# A nanobody interface with limonene-1,2-epoxide hydrolase

Limonene-1,2-epoxide hydrolase, here from Actinomycetota, is an enzyme that opens an epoxide ring with water.

Target sequence: MASASDNEQLVRDMLSAWERRDSRFILEHLTEDAVYHAVPLRPVIGKAALTPWVTSFEDVAPGRLEVRNQVAGGDVVMNERTDHITIEGTEVSLAICAVFEIEEGRIRAWREYFDLAGLRASLP

Starting nanobody: QVQLQESGGGLVQAGGSLRLSCAASGNSISSYAFGWYRQAPGKEREFVAAITIRGRTFYADSVKGRFTISRDNAKNTVYLQMNSLKPEDTAVYYCASAFGLYWGQGTQVTVSS

Modelled complex:
């Protein structure tokens, strides 16, 4: 059974995989029914629906996901970070608070809270 | 900002073909990956096909070999060629870009037996 420490490490490994564009690692650590929810936007439900999004990230310039704080309790991990990423050809720094719900070593839910209006204002 | 508009849906007999278009406006599509999704009544929206910035394609198992996604950056348009259509392909088809940041309004595809 995964511990809170194991769950915390899984989230760090997932962020590292995003930074290095390791789509295989990311997909292997999602449950089949995983939900990704950029909360101001429509959720993406299920690994099949997530696969092309995750995979397409391989074509985007590498980002840096700067974790400021991370805490774990039970099957939940939360972090506060600044993501330095490229969206629509524009480099942005996006402040995010995220919640991860973990089921037997795989992420079942990944919610991200951020300022959508601010993000849209920084895009061309 | 990108706005997406699907077209090309309609009624077609089983075994037939349709070509869906997703016209983008507001910005060039050359910097985006795109996907087609579909939703039948009472079901979750499901992945159909995707094409990356560099043109790599992905397909759901249920459509592989029958559907082809393509892009024409000069026309700012993404296409879904749907061949050998089956009644279970009946759904509203949606175009999406930029990790779900933008979605079209959808176009209805109805495949009769």
């Amino acid at each position: 059974m995964a511990s809170a420490s194991d769950n915390e490490q899984l989230v760090r490994d997932m962020l590292s995989a995003w930074e290095r564009r390791d789509s295989r690692f990311i997909l292997e650590h999602l449950t089949e029914d995983a939900v990704y929810h950029a909360v101001p936007l429509r959720p993406v439900i299920g690994k099949a629906a997530l696969t092309p999004w995750v995979t397409s990230f391989e074509d985007v310039a590498p980002g840096r996901l700067e974790v400021r704080n991370q805490v774990a309790g039970g099957d939940v991990v939360m972090n506060e970070r600044t993501d330095h990423i490229t969206i629509e050809g524009t480099e942005v720094s996006l402040a995010i608070c995220a919640v991860f719900e973990i089921e037997e070593g795989r992420i079942r839910a990944w919610r991200e809270y951020f300022d959508l209006a601010g993000l849209r204002a920084s895009l061309p | 900002q990108v706005q997406l508009q699907e077209s090309g849906g309609g009624l077609v007999q089983a075994g037939g073909s349709l070509r869906l278009s997703c016209a983008a406006s507001g910005n060039s599509i050359s910097s985006y990956a795109f996907g087609w999704y579909r939703q039948a009544p009472g079901k979750e929206r499901e992945f159909v096909a995707a094409i990356t910035i560099r043109g790599r394609t992905f397909y759901a198992d249920s459509v592989k070999g029958r559907f082809t996604i393509s892009r024409d950056n000069a026309k700012n348009t993404v296409y879904l060629q749907m061949n050998s259509l089956k009644p279970e392909d009946t759904a509203v088809y949606y175009c999406a870009s930029a990790f779900g940041l933008y979605w079209g309004q959808g176009t209805q595809v109805t495949v009769s037996s």

The site comprised a helical stretch of the target from A48 to D59, loops around L41 and E88, and the C-terminal end. Numbering is sequential along each chain, without an antibody scheme, and residues are the nanobody's unless assigned to the target. All structures were predicted, and every outcome reflects a computed assessment of their interfaces rather than a measurement.

## CDR2 and the target helix

The first step combined T52->N in CDR2 with S97->T and G100->Y in CDR3. T52 had packed on target S56 and hydrogen-bonded to target D59, while S97 grazed target W53 and G100 grazed target L41 and W53. The variant ranked lower than the start. N52 kept the packing without the hydrogen bond, T97 made no lasting contact, and Y100 reached target V44. The lost bond may have mattered, but no change was isolated.

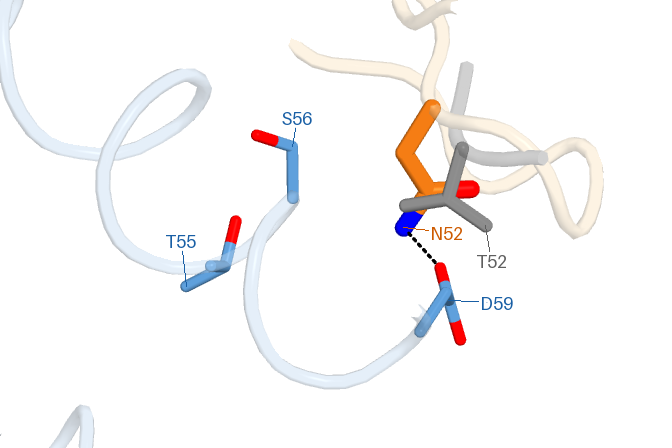
T52->N beside target T55, S56 and D59, with the old side chain gray, the new one orange and target residues blue. Only one of the repeated predictions is pictured each time, with dashes for its possible hydrogen bonds; the text follows the consensus of the predictions, so the two can differ.

Step 2 made T52->R, R56->H and L101->A. Besides the contacts of T52, these involved the salt bridge from R56 to target E58 and the packing of CDR3's L101 on target L41. Predicted binding was far weaker, and no reliable pose emerged. Crowding the helix while giving up a charge pair and a hydrophobic contact could account for this.

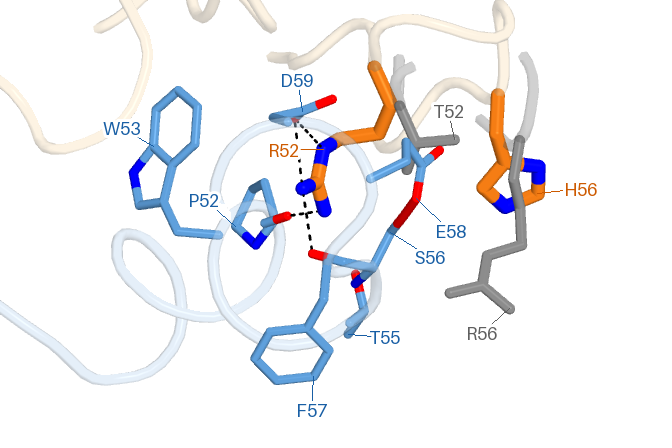
T52->R and R56->H near target P52, W53 and T55 through D59.

## CDR1 and the loop around target E88

Step 3, S31->L, replaced a CDR1 serine that only brushed target E88 and G89. It was predicted to strengthen binding greatly and became the current lead. L31 packed on target E88, Q1 gained a backbone hydrogen bond to that residue, and A33 and A50 packed on target W53. The longer side chain may have seated the whole nanobody more closely.

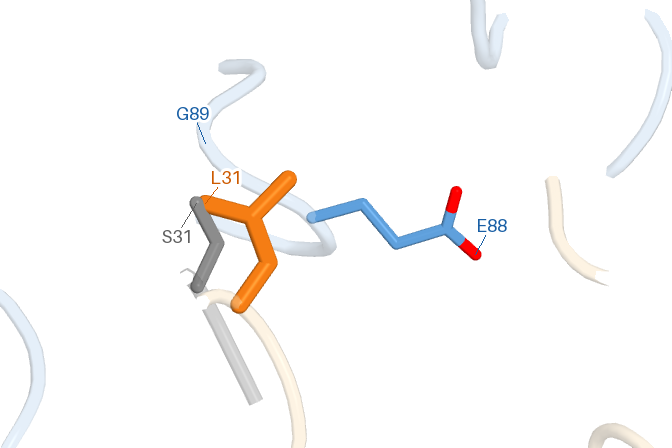
S31->L beside target E88 and G89.

Step 4 joined Y32->R, A33->P and A50->K. Y32 had packed on and hydrogen-bonded to target E88, both alanines lay against target W53, and A50, in CDR2, also met target P52. The design ranked far lower and could not be placed with confidence. A lysine against nonpolar rings or a proline constraining CDR1 could each have been responsible.

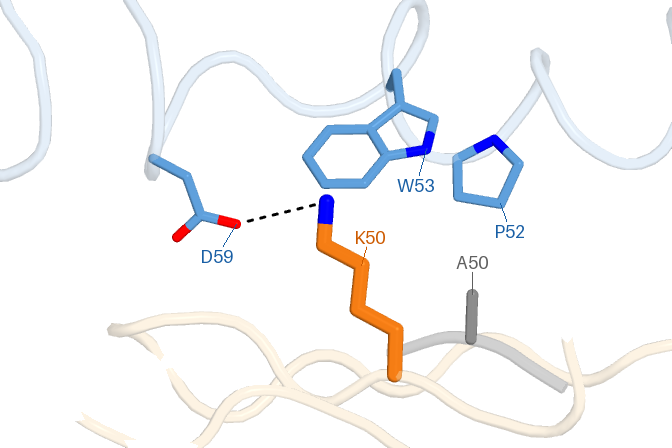
A50->K near target P52, W53 and D59.

In step 5, S28->T altered a CDR1 residue with no persistent target contact. Predicted binding was weaker. T28 likewise stayed clear of the target, and Q1 lost its bond to target E88, an indirect effect that the local contacts did not explain.

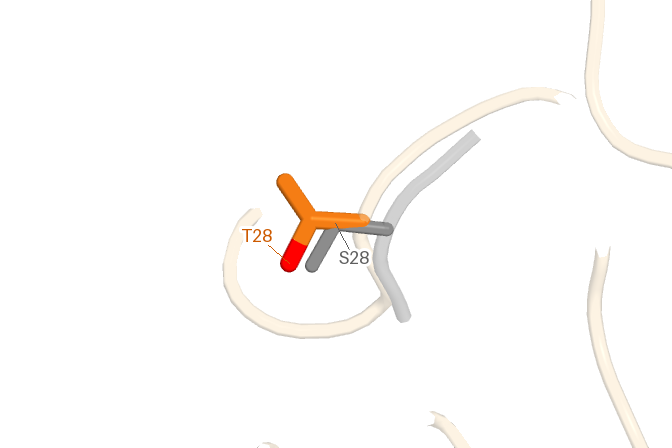
S28->T, with no target residue close enough to draw.

## CDR3 and target W53

Step 6, F99->G, removed a CDR3 ring that packed on target Y36, W53 and F57. The ranking was essentially unchanged, and the current lead stayed. G99 merely skimmed target L41 and W53, while A33 and framework Y37 lost their contacts with target W53. This aromatic packing apparently contributed less than its bulk suggested.

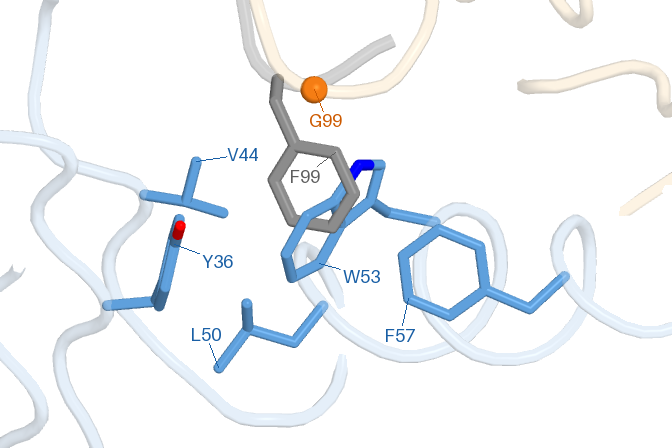
F99->G among target Y36, V44, L50, W53 and F57.

Step 7, A98->L, enlarged a CDR3 residue already resting on target W53. The change was predicted to stabilize the complex and was carried forward. L98 packed on target P52 and W53 and made a backbone hydrogen bond to the latter. F47 gained target A48 and F99 gained target I87, although A33 and Y37 lost target W53. Leucine probably covered the two nonpolar rings more fully than alanine could.

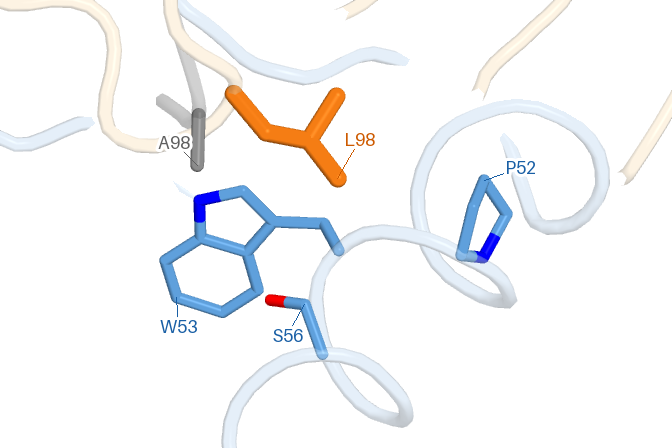
A98->L beside target P52, W53 and S56.

## The acidic patches and the interface rim

Step 8 was R54->K in CDR2, where arginine met target D59 through packing, a backbone hydrogen bond and a salt bridge. Predicted binding was similar, and the change was not kept. K54 retained all but the salt bridge, suggesting that this charge pair was dispensable.

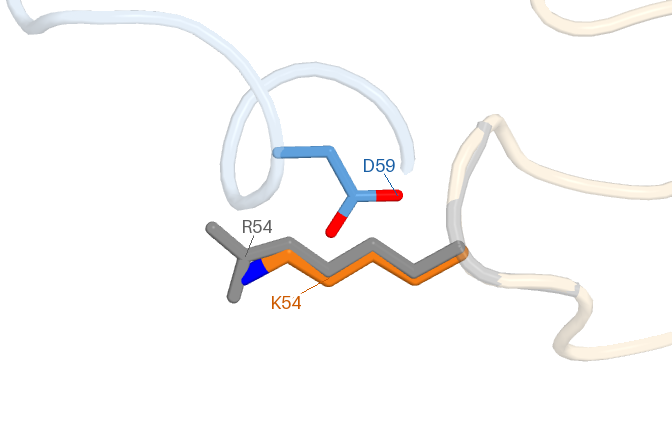
R54->K beside target D59.

Step 9 tried S28->T on the current lead, whose serine still had no stable target contact. This time the ranking held level, and the lead stayed. T28 made no lasting contact either, so the earlier penalty did not appear to be a general property of threonine here.

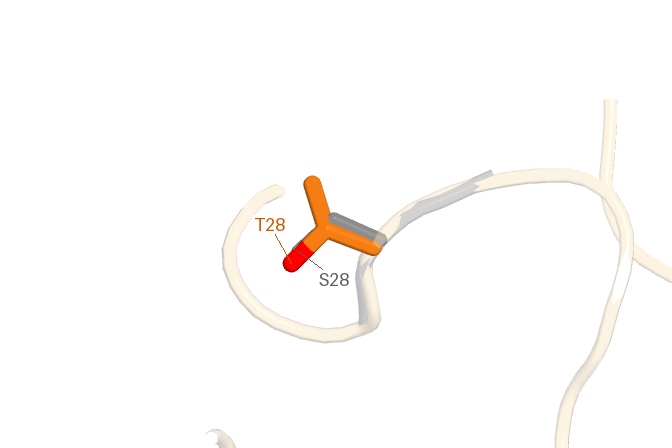
S28->T, shown without target residues because none lies near enough.

Step 10, L31->K, exchanged the leucine packed on target E88. The variant ranked about equally and was not adopted. K31 only grazed that glutamate. Its long chain or positive charge may have compensated, but the contacts did not show why both residues served.

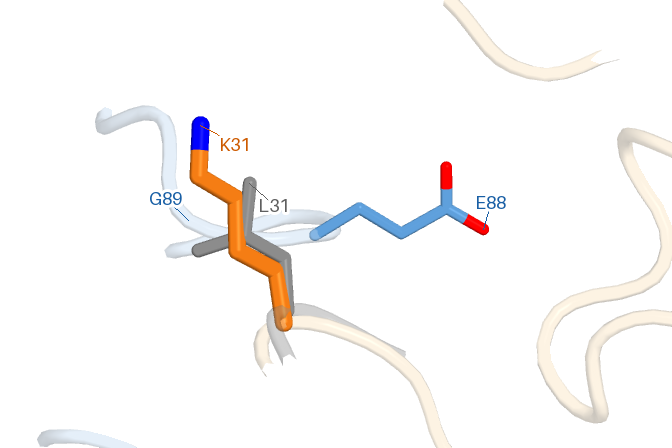
L31->K beside target E88 and G89.

In step 11, T52->S removed a methyl group from the threonine that packed on target S56 and bonded to target D59. It was predicted to destabilize the complex. S52 kept the hydrogen bond but lost the packing. Since N52 had shown the reverse pattern, threonine plausibly suited this spot by offering both a hydroxyl and compact bulk.

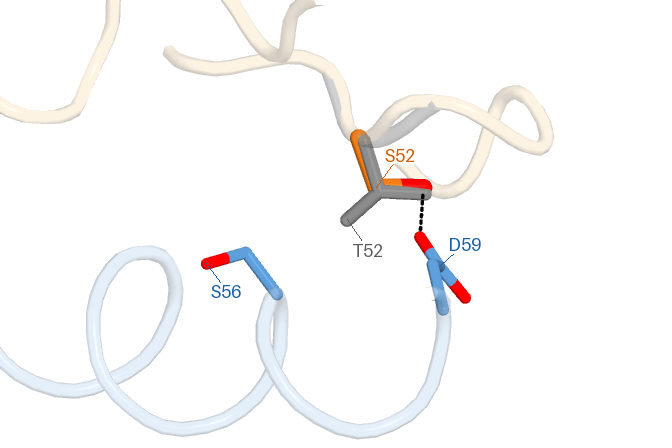
T52->S beside target S56 and D59.

Step 12, F99->V, shortened the side chain then lying on target F57 and I87. Predicted binding held steady, leaving the current lead in place. V99 made only glancing contact with target L41, W53 and F57, again implying that the ring was unnecessary.

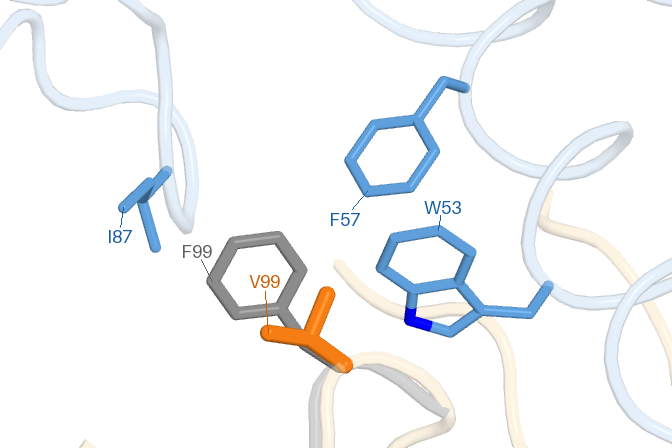
F99->V near target W53, F57 and I87.

Step 13 combined S28->T, Y32->I and R54->K. S28 had no regular partner, Y32 packed on and bonded to target E88, and R54 engaged target D59. The combination ranked about the same and was set aside. T28 remained free, I32 kept only the packing, and K54 again lacked the salt bridge. Shape may have mattered more than these side-chain polar bonds.

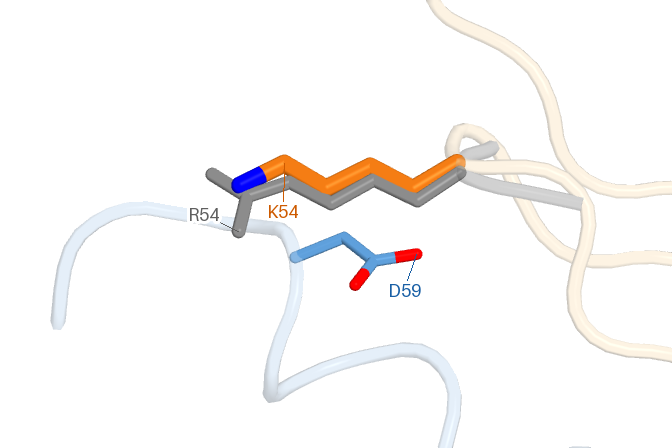
R54->K next to target D59.

Step 14, I53->E, altered a CDR2 residue that packed on target D59 and made a backbone hydrogen bond to it. Predicted binding was much weaker. E53 scarcely reached target D59 and V60. L31 lost its packing and Y32 its bond at target E88, and F47 left target A48. New contacts from T52, S97 and L98, to target D59, E88 and F57 respectively, did not compensate. Repulsion between neighboring carboxylates probably shifted the pose.

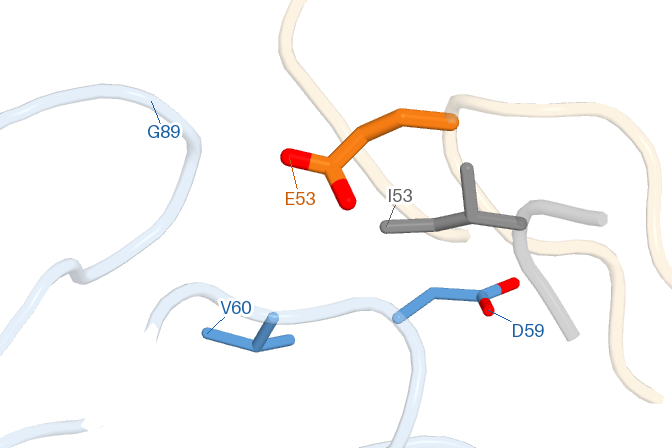
I53->E near target D59, V60 and G89.

## The loop around target L41 and the neighboring helix

Step 15 brought together S28->T, F99->N and G100->M. S28 lacked a steady contact, F99 packed on target F57 and I87, and G100 just brushed target L41. The variant ranked higher and became the current lead. T28 still had no partner and N99 only skimmed target L41, W53 and I87, but M100 packed on target L41, R42 and V44, and Q1 gained target L123. A flexible nonpolar chain fitting along this loop was a plausible cause, although M100 was never tested alone.

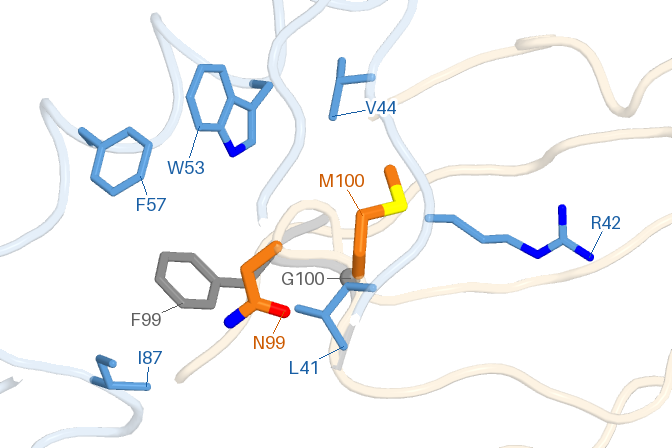
F99->N and G100->M among target L41, R42, V44, W53, F57 and I87.

Step 16, R54->F, replaced the arginine salt-bridged to target D59. Predicted binding was comparable, so arginine stayed. F54 preserved the packing and backbone hydrogen bond, suggesting that positive charge was optional here.

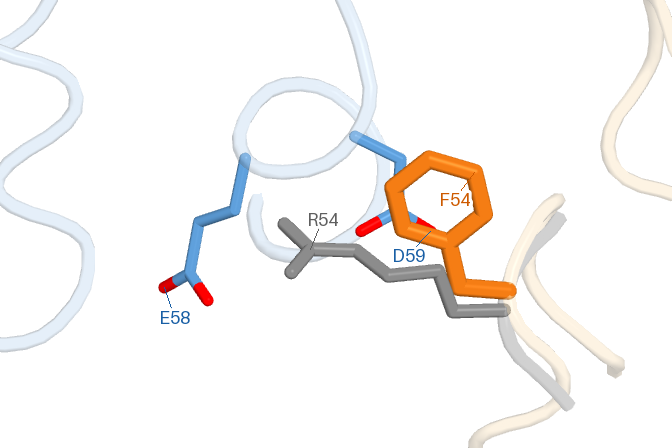
R54->F beside target E58 and D59.

Step 17 made Y32->H, A50->R and L98->G. Y32 had packed on and bonded to target E88, A50 lay on target P52, and L98 covered target P52 and W53. The set was predicted to destabilize the complex severely. H32 kept only its packing, and G98 hardly met target W53. R50 packed on target P52, W53 and S56, bonding to the serine, and L101 gained target L119. However, Q1 lost target E88 and L123, and F47 lost target A48. Exchanging leucine's cover for a bulky charge probably disturbed the fit, though the individual effects were unresolved.

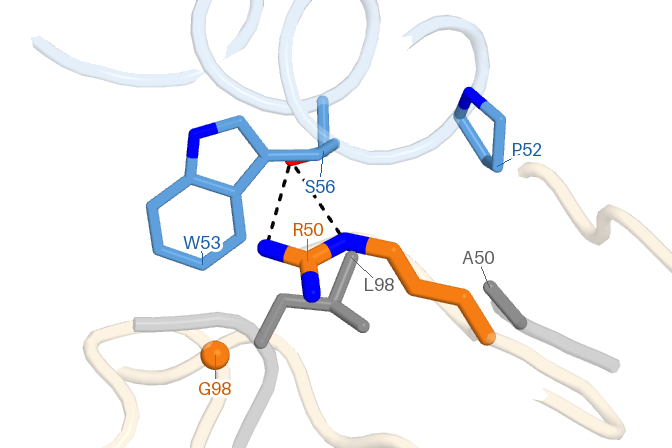
A50->R and L98->G beside target P52, W53 and S56.

## What the target asks of a binder

The best design came from step 15 and carried S28->T, S31->L, A98->L, F99->N and G100->M. It ranked far higher than the start, with a confidently predicted interface.

Final nanobody: QVQLQESGGGLVQAGGSLRLSCAASGNTISLYAFGWYRQAPGKEREFVAAITIRGRTFYADSVKGRFTISRDNAKNTVYLQMNSLKPEDTAVYYCASLNMLYWGQGTQVTVSS

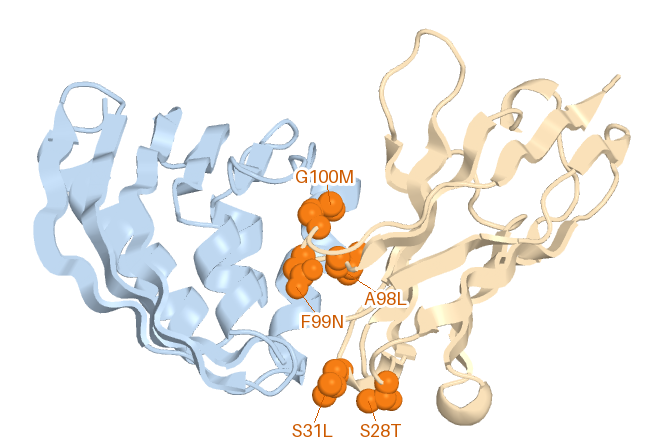
The final complex, with the target pale blue, the nanobody pale orange and side chains differing from the start as orange spheres.

The predictions favored close packing on the target helix: leucine at 98 over target P52 and W53, threonine at 52 against target S56, and isoleucine at 53 against target D59. F47, A50 and F58 also lined this helix, and R56 paired with target E58. At target E88, the models preferred a long side chain at 31, either leucine or lysine, alongside contacts from Q1, Y32 and Y102. Methionine at 100 appeared to suit the target L41 loop, beside L101. Positions 54 and 99 tolerated varied side chains, and threonine at 28 offered no benefit alone.

The predictions argued most directly against an acid at 53 and against trimming T52 to serine. Large basic residues at 50 or 52 and glycine at 98 also looked unfavorable, although these appeared only in combination with other changes.